The target is a BrnT family toxin.

Target sequence: MRVEGFLWDDDNVEHIARHDVYPFEVEEVFEARNYTYRVKGKRGDERFVTLGQTLDSRYLTVVWALREKLVYVITARDSTQSERRLLQKRGKGRR

Starting minibinder sequence: DEEEIEKIFKKAEEVFKELIEKYEKVVRKKLGEGIKVLKAFKVKPKVGIAHVFFLVGGKLFMKRFTDISSPESIEKQFKELIKEILQ

Backbone model:
Amino acid sequence: MRVEGFLWDDDNVEHIARHDVYPFEVEEVFEARNYTYRVKGKRGDERFVTLGQTLDSRYLTVVWALREKLVYVITARDSTQSERRLLQKRGKGRR
Amino acid sequence: DEEEIEKIFKKAEEVFKELIEKYEKVVRKKLGEGIKVLKAFKVKPKVGIAHVFFLVGGKLFMKRFTDISSPESIEKQFKELIKEILQ
């Protein structure tokens, strides 16, 4: 899947800050080796989970939706041990 | 050595704390005192960089700072970010 950038607003920036996650850290995850898969949201809407690492090796789990070819981040947090292992098994480099 | 490197990053933290407040005031003075501004910075010692963002009137402006060894370099990079916000 190809996206054209990120849609950042007050709500999602403030939400991820609660987990000590900044927008650049999310963007670092997408620019490096990552693993992305589809899930359904609470109302059945299509969502995606992206697993990856920041430049300083922090493992993040990013839940997002597609908005007009842009990534709209719903939440981002430190990955669980299981999510880190999944990234290591399935992760793909970016080109 | 390791102790000297720690002092450099601790000093950088102090400079970022001072400058982010200074430049929020500049942004508000230029764009309106009532404009919503969120700001934050994070220094990443392991990779020798820092990130700064300003969320101004619902629009995100952010910059990666790659030379944080001196207050002068930090402020120069801050001014570049502020120029983007104010243009």

All structures and binding outcomes described here come from computation, not from measurement.

In silico, the first step, K44M+L55I+K63E, should sharply lower affinity for the target. In the starting design, which is the first baseline, binder K44 on the first strand forms salt bridges with target E25, E28 and D56. Binder L55 rests against target D10 and V13, while binder K63 only grazes target F24. The variant has no reliable bound arrangement. Removing a positive charge from an acidic cluster is a plausible cause, but the swaps cannot be judged separately.

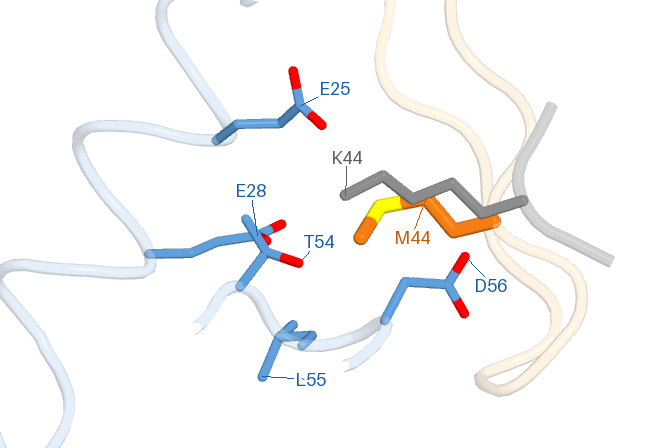
The K44M swap near target E25, E28 and D56, with the old side chain in gray, the new one in orange and target residues in blue. Throughout, dashed lines are the polar contacts of just the one model drawn; some don't hold up in repeat predictions, and the text doesn't count them.

The K42L+L55W+K63A variant's affinity is estimated to be far lower than that of the baseline. Binder K42, on the first strand, pairs with target D20 and E25, hydrogen-bonds to the D20 backbone and lies against target Y22. Leucine cannot supply those polar interactions, and tryptophan adds considerable bulk at binder position 55. Either could explain why no convincing complex emerges.

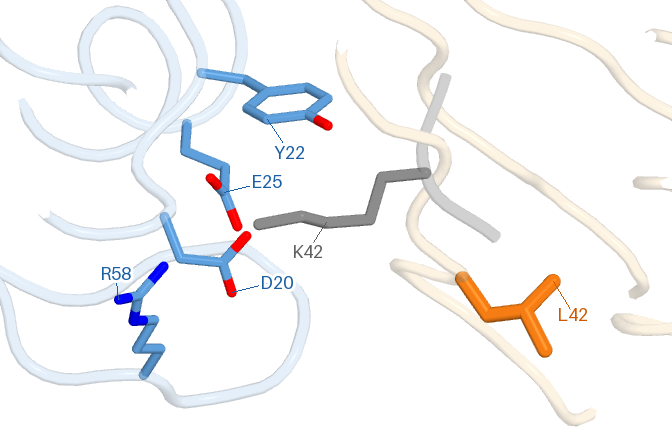
The K42L swap near target D20, Y22, E25 and R58, with the variant laid onto the baseline's pose.

When it comes to M62F, predicted binding gets much worse. Binder M62, on the third strand, fits against target P23, F24 and E27, and with phenylalanine there the binder cannot be placed with confidence. Both side chains are hydrophobic, so shape is the likelier issue: a rigid ring may not fit where a flexible chain does.

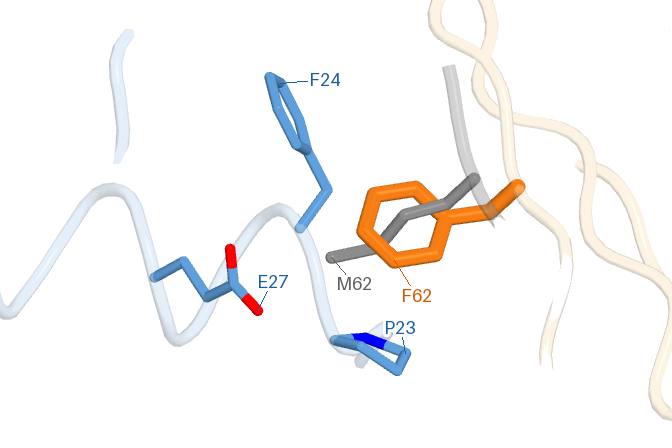
The M62F swap beside target P23, F24 and E27.

On this prediction, R64F would make binding much weaker. Binder R64, further along the third strand, lies against target F24 and forms a salt bridge with target E28. The variant yields no dependable pose. Phenylalanine could in principle pack with another ring, but it may be a poor neighbor for the carboxylate.

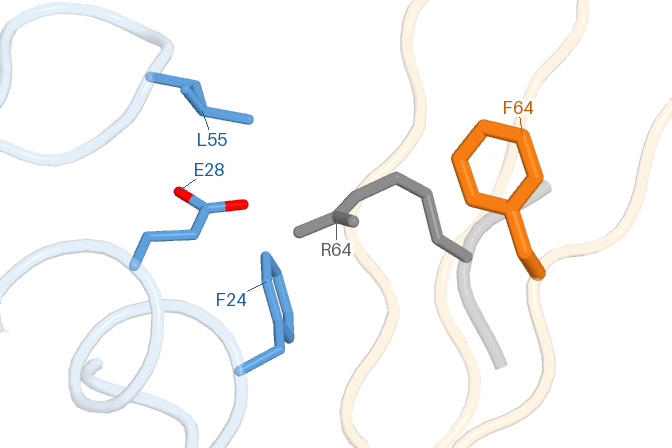
The R64F swap beside target F24, E28 and L55.

Against the baseline, K36Y+K42E is predicted to bind far more weakly. Binder K36 reaches from a loop to target D10 and E14, making salt bridges that tyrosine cannot form. Glutamate at binder position 42 would meanwhile face the like charges of target D20 and E25. The bound geometry becomes uncertain, probably because the charges no longer match.

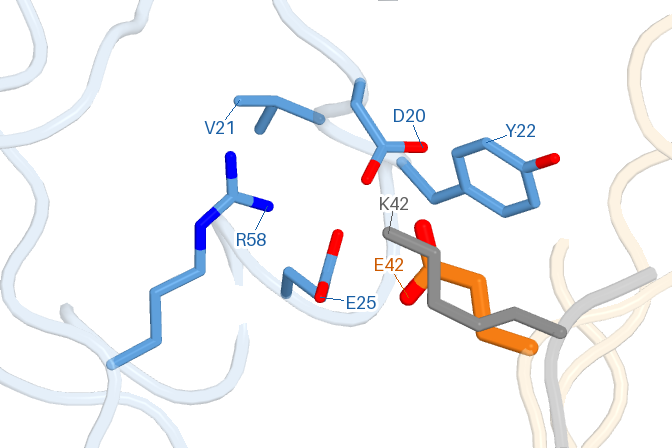
The K42E swap near target D20, Y22, E25 and R58, with the variant superposed on the baseline's pose.

In silico, K36G should lower affinity for the target. Glycine makes no lasting contact, so the binder loop gives up its salt bridges to target D10 and E14. This single swap suggests that the lysine helps hold the complex together, though a more flexible loop could also contribute to the loss.

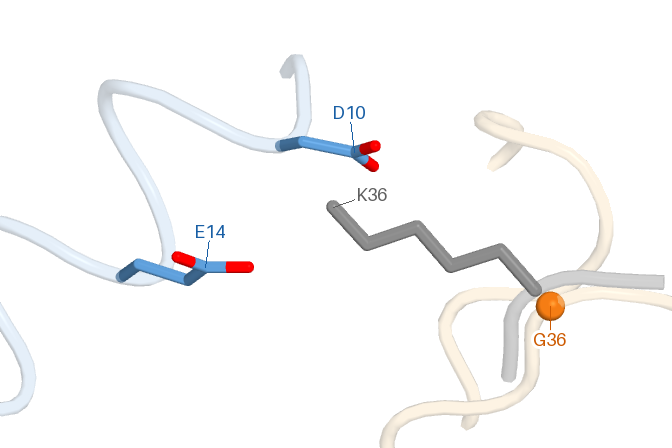
The K36G swap beside target D10 and E14.

The V47L+M62W variant's affinity is estimated to be far below the baseline's. Binder V47 sits in a loop against target D56, and both swaps enlarge a side chain already in contact. No trustworthy pose results. That agrees with the idea that binder position 62 has little room for a ring, although the leucine may share the blame.

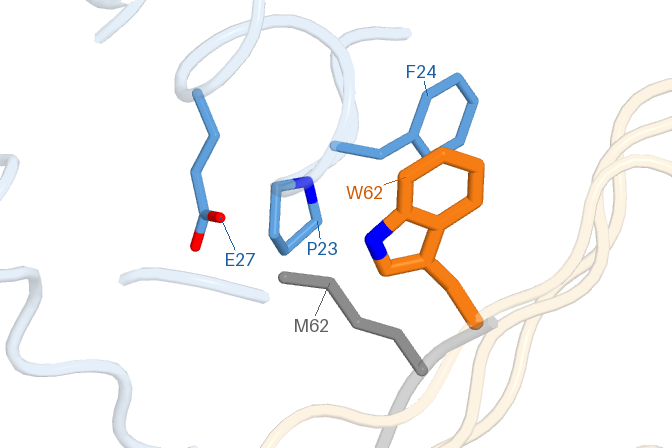
The M62W swap beside target P23, F24 and E27.

With K44L+F53H+L55A, modelled binding gets worse. Binder L44 still touches target D56 but forms no salt bridges. On the second strand, binder F53 covers target V13, Y22 and P23, whereas histidine only brushes V13 and P23, and binder A55 scarcely reaches target D10. Binder L38 gains contact with that aspartate, but binder K42 loses its bonds to target D20. Thinner packing and lost charge pairing may both matter.

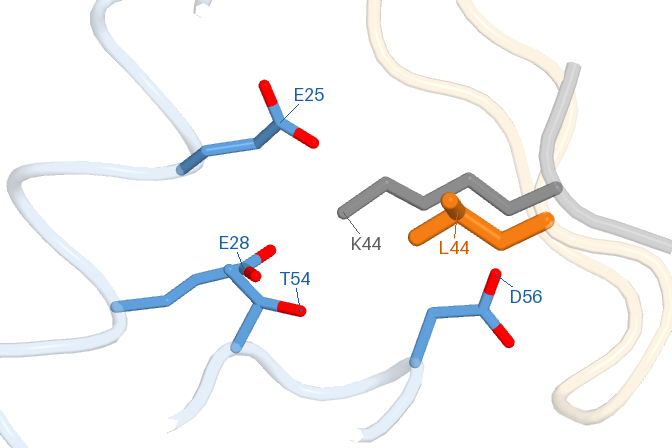
The K44L swap near target E25, E28 and D56.

On this prediction, K36T+A40I+V47F would make binding much weaker. Threonine cannot replace the salt bridges of binder K36, and the other swaps add bulk where binder A40 meets target Y22 and binder V47 meets target D56. Crowding may compound the lost charge, but there is no reliable complex in which to check.

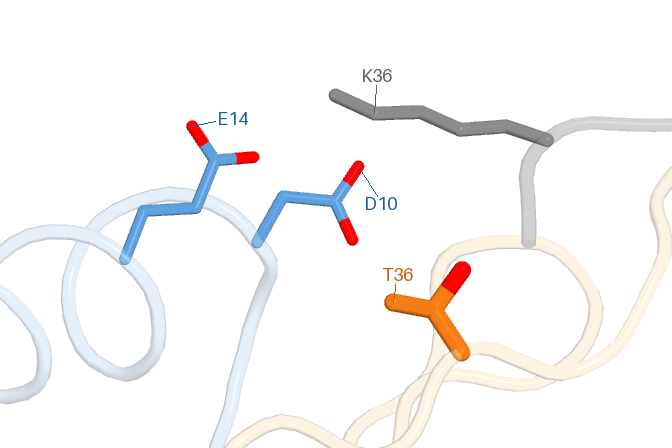
The K36T swap near target D10 and E14, with the variant laid onto the baseline's pose.

Against the baseline, K42R is predicted to bind more strongly. Arginine keeps the salt bridges to target D20 and E25 and the hydrogen bond to the D20 backbone, and extends its packing to target F24. Its broad, flat guanidinium group may suit this mixture of acids and rings, even with the positive target R58 still nearby. The gain comes although binder V47 loses contact with target D56, and binder R64 with target F24 and E28. This variant becomes the baseline.

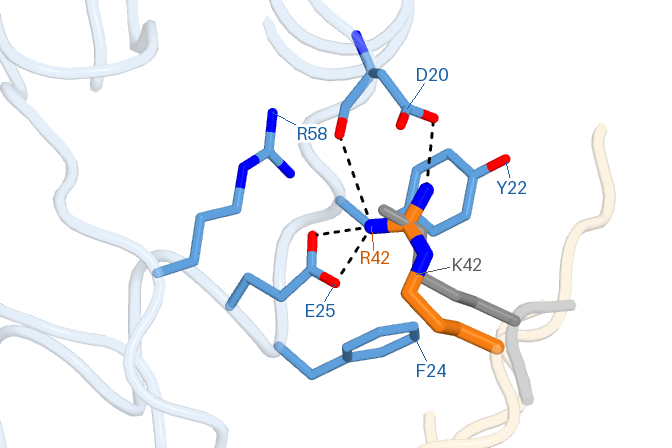
The K42R swap among target D20, Y22, F24, E25 and R58.

In silico, P45K+H51K should greatly lower affinity. Binder P45 is a loop residue with no persistent target contact, and binder H51, on the second strand, leans on target F24. The variant has no well-defined binding mode. Proline restricts the backbone, so its removal might unsettle the loop, but this step does not separate the swaps.

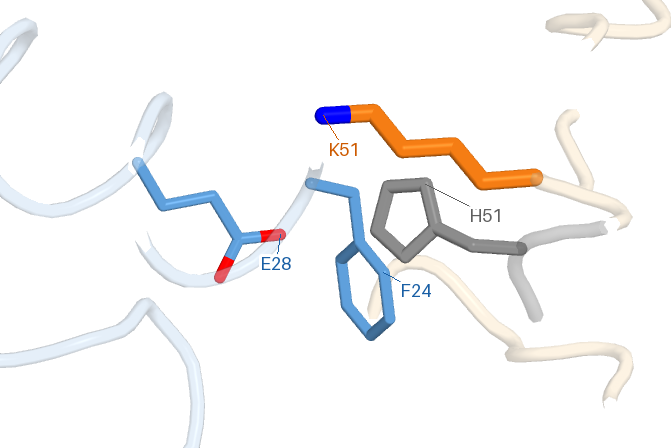
The H51K swap beside target F24 and E28.

The F41Y+R42K variant's affinity is estimated to be far lower than the baseline's. On the binder's first strand, residue 41 only skims target Y22 with either ring. Lysine at binder position 42 keeps the polar bonds but loses target F24, while binder V47 regains target D56. These modest changes do not explain so large a drop.

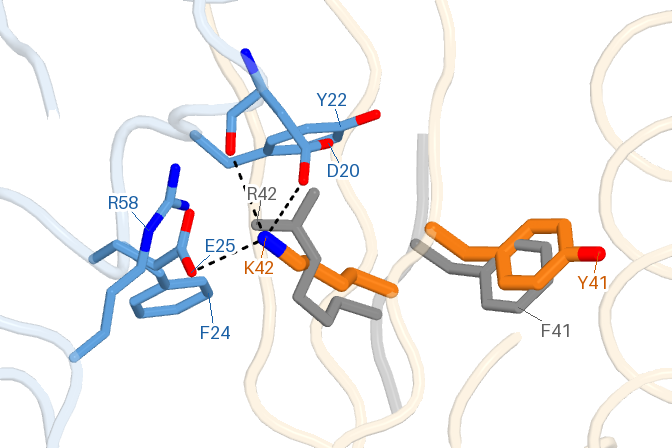
The F41Y and R42K swaps near target D20, Y22, F24 and E25.

Now, when it comes to L55M+M62Q, predicted binding gets better. Binder M55 keeps the leucine's contact with target V13 and trades target D10 for W8 and D9. Binder Q62 gives up packing on target P23 but stays against target F24, adding hydrogen bonds to the F24 backbone and to target E27. Glutamine is about as slender as methionine, and its amide may better suit these polar groups. Neither swap can be credited alone, and both enter the baseline.

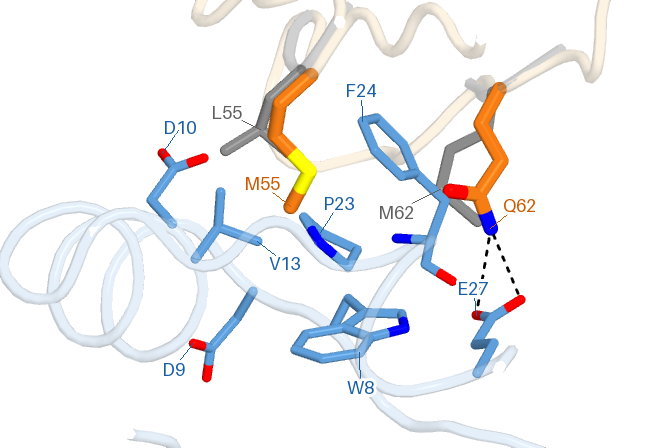
The L55M and M62Q swaps near target W8, D9, V13, F24 and E27.

On this prediction, A40G+K44I+H51K would make binding stronger. Binder G40 has only a light touch on target Y22, where alanine packs. Binder I44 gives up the salt bridges to target E25, E28 and D56 and lies against target L55 and D56. Binder K51 stays on target F24 and replaces a hydrogen bond to target E28 with a salt bridge, while binder K46 gains a hydrogen bond to target S57.

One reading is that the positive charge serving target E28 moves from binder position 44 to 51, freeing 44 for packing. H51K may have fared differently earlier because K44 was still present or because P45 was removed. All three swaps join the baseline.

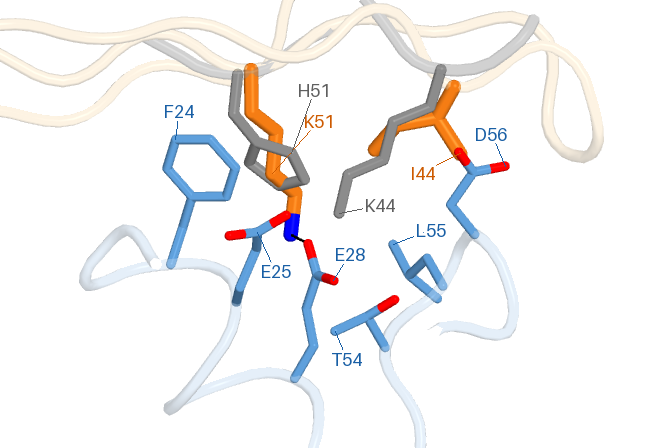
The K44I and H51K swaps near target F24, E25, E28, L55 and D56.

Against this baseline, R42K is predicted to bind about equally well. Lysine loses the salt bridge to target D20 but retains the backbone hydrogen bond, the salt bridge to target E25 and the packing on target Y22 and F24. Here lysine reaches F24 too, which may be why arginine's earlier advantage fades. The baseline keeps R42.

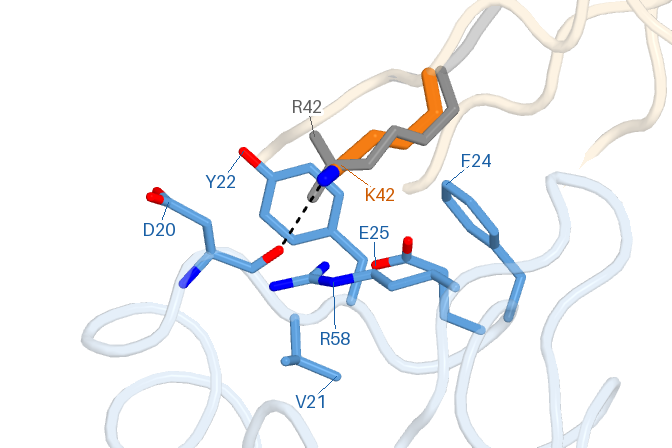
The R42K swap among target D20, Y22, F24, E25 and R58.

In silico, K36E+F53K+Q62Y should sharply lower affinity. The swaps reverse the charge facing target E14, put a lysine where the binder's ring covers target V13, Y22, P23 and F24, and replace the hydrogen-bonding glutamine with a bulky aromatic. No credible pose remains, and any of these changes could be responsible.

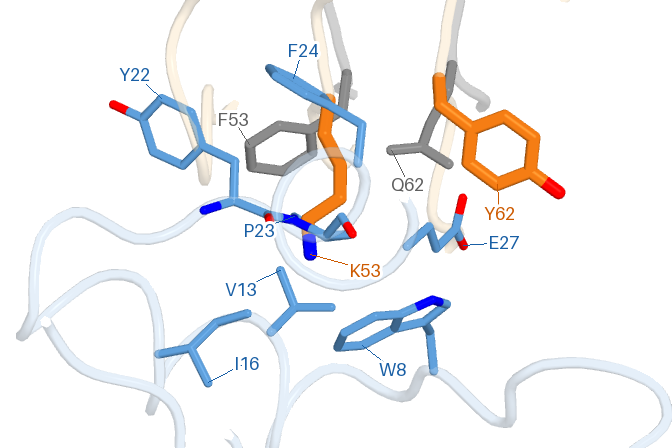
The F53K and Q62Y swaps near target V13, Y22, P23, F24 and E27, with the variant superposed on the baseline's pose.

The F41W+R42H+I44Q variant's affinity is estimated to be much lower than the baseline's. Binder W41 and H42 make backbone hydrogen bonds to target Y22, but the shorter, mostly neutral histidine lacks the salt bridges to target D20 and E25. Binder Q44 loses the isoleucine's packing and hardly meets target E25 and D56. Binder K36 shifts from target E14 to D10, binder L38 from target V13 to D10, and binder K46 releases target S57. The new contacts apparently do not repay the losses.

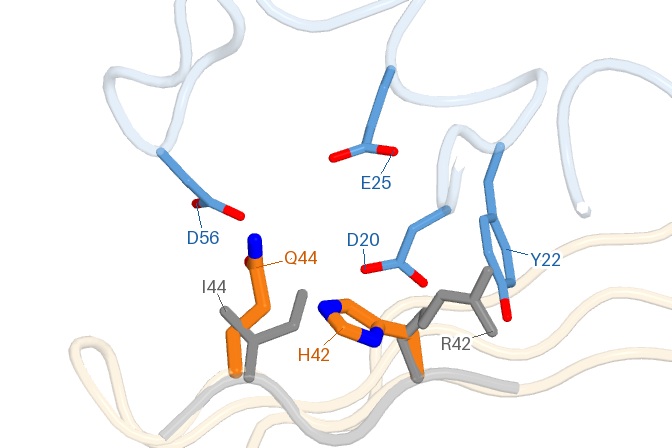
The R42H and I44Q swaps near target D20, Y22, E25 and D56, with the baseline binder laid onto the new pose.

As for K46R, predicted binding stays about where it was. The binder's loop lysine hydrogen-bonds to target S57, whereas arginine merely grazes target D56. That hydrogen bond therefore seems to contribute little, and the baseline keeps K46.

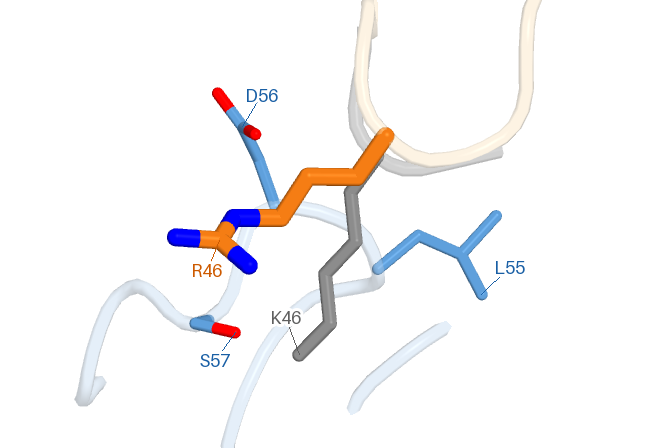
The K46R swap beside target L55, D56 and S57.

The best design overall carries A40G+K42R+K44I+H51K+L55M+M62Q. Its interface is modelled with confidence, and it is predicted to bind far better than the starting design.

Final sequence: DEEEIEKIFKKAEEVFKELIEKYEKVVRKKLGEGIKVLKGFRVIPKVGIAKVFFMVGGKLFQKRFTDISSPESIEKQFKELIKEILQ

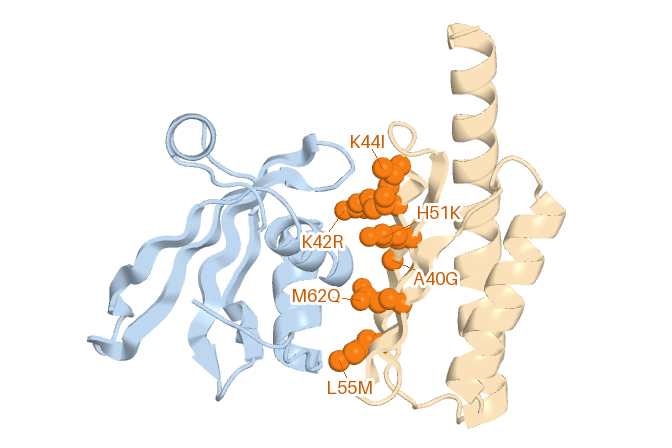
The final complex, with the target in pale blue, the binder in pale orange and the side chains that differ from the start as orange spheres.

For this target, the predictions favor positive charges around a hydrophobic center. The charges are a lysine at binder position 36 for target E14, an arginine at 42 for target D20 and E25, and a lysine at 51 for target E28. Lysine serves about as well at 42 in the final setting, and K51 is favored in the company of binder G40 and I44, the latter lying on target L55 and D56. In the center, binder F53 covers target V13, Y22, P23 and F24, supported by binder L38, M55 and L60 around target V13 and W8. Binder position 62 appears to need a slim, flexible side chain, with glutamine offering hydrogen bonds to target F24 and E27.

The predictions argue against an aromatic ring at binder position 62, phenylalanine at 64 and loss of the lysine at 36. On the less direct evidence of combined swaps, they also disfavor a neutral or acidic residue at 42, a polar replacement for F53, removal of P45, and loss of the charge at 44 without a new one at 51.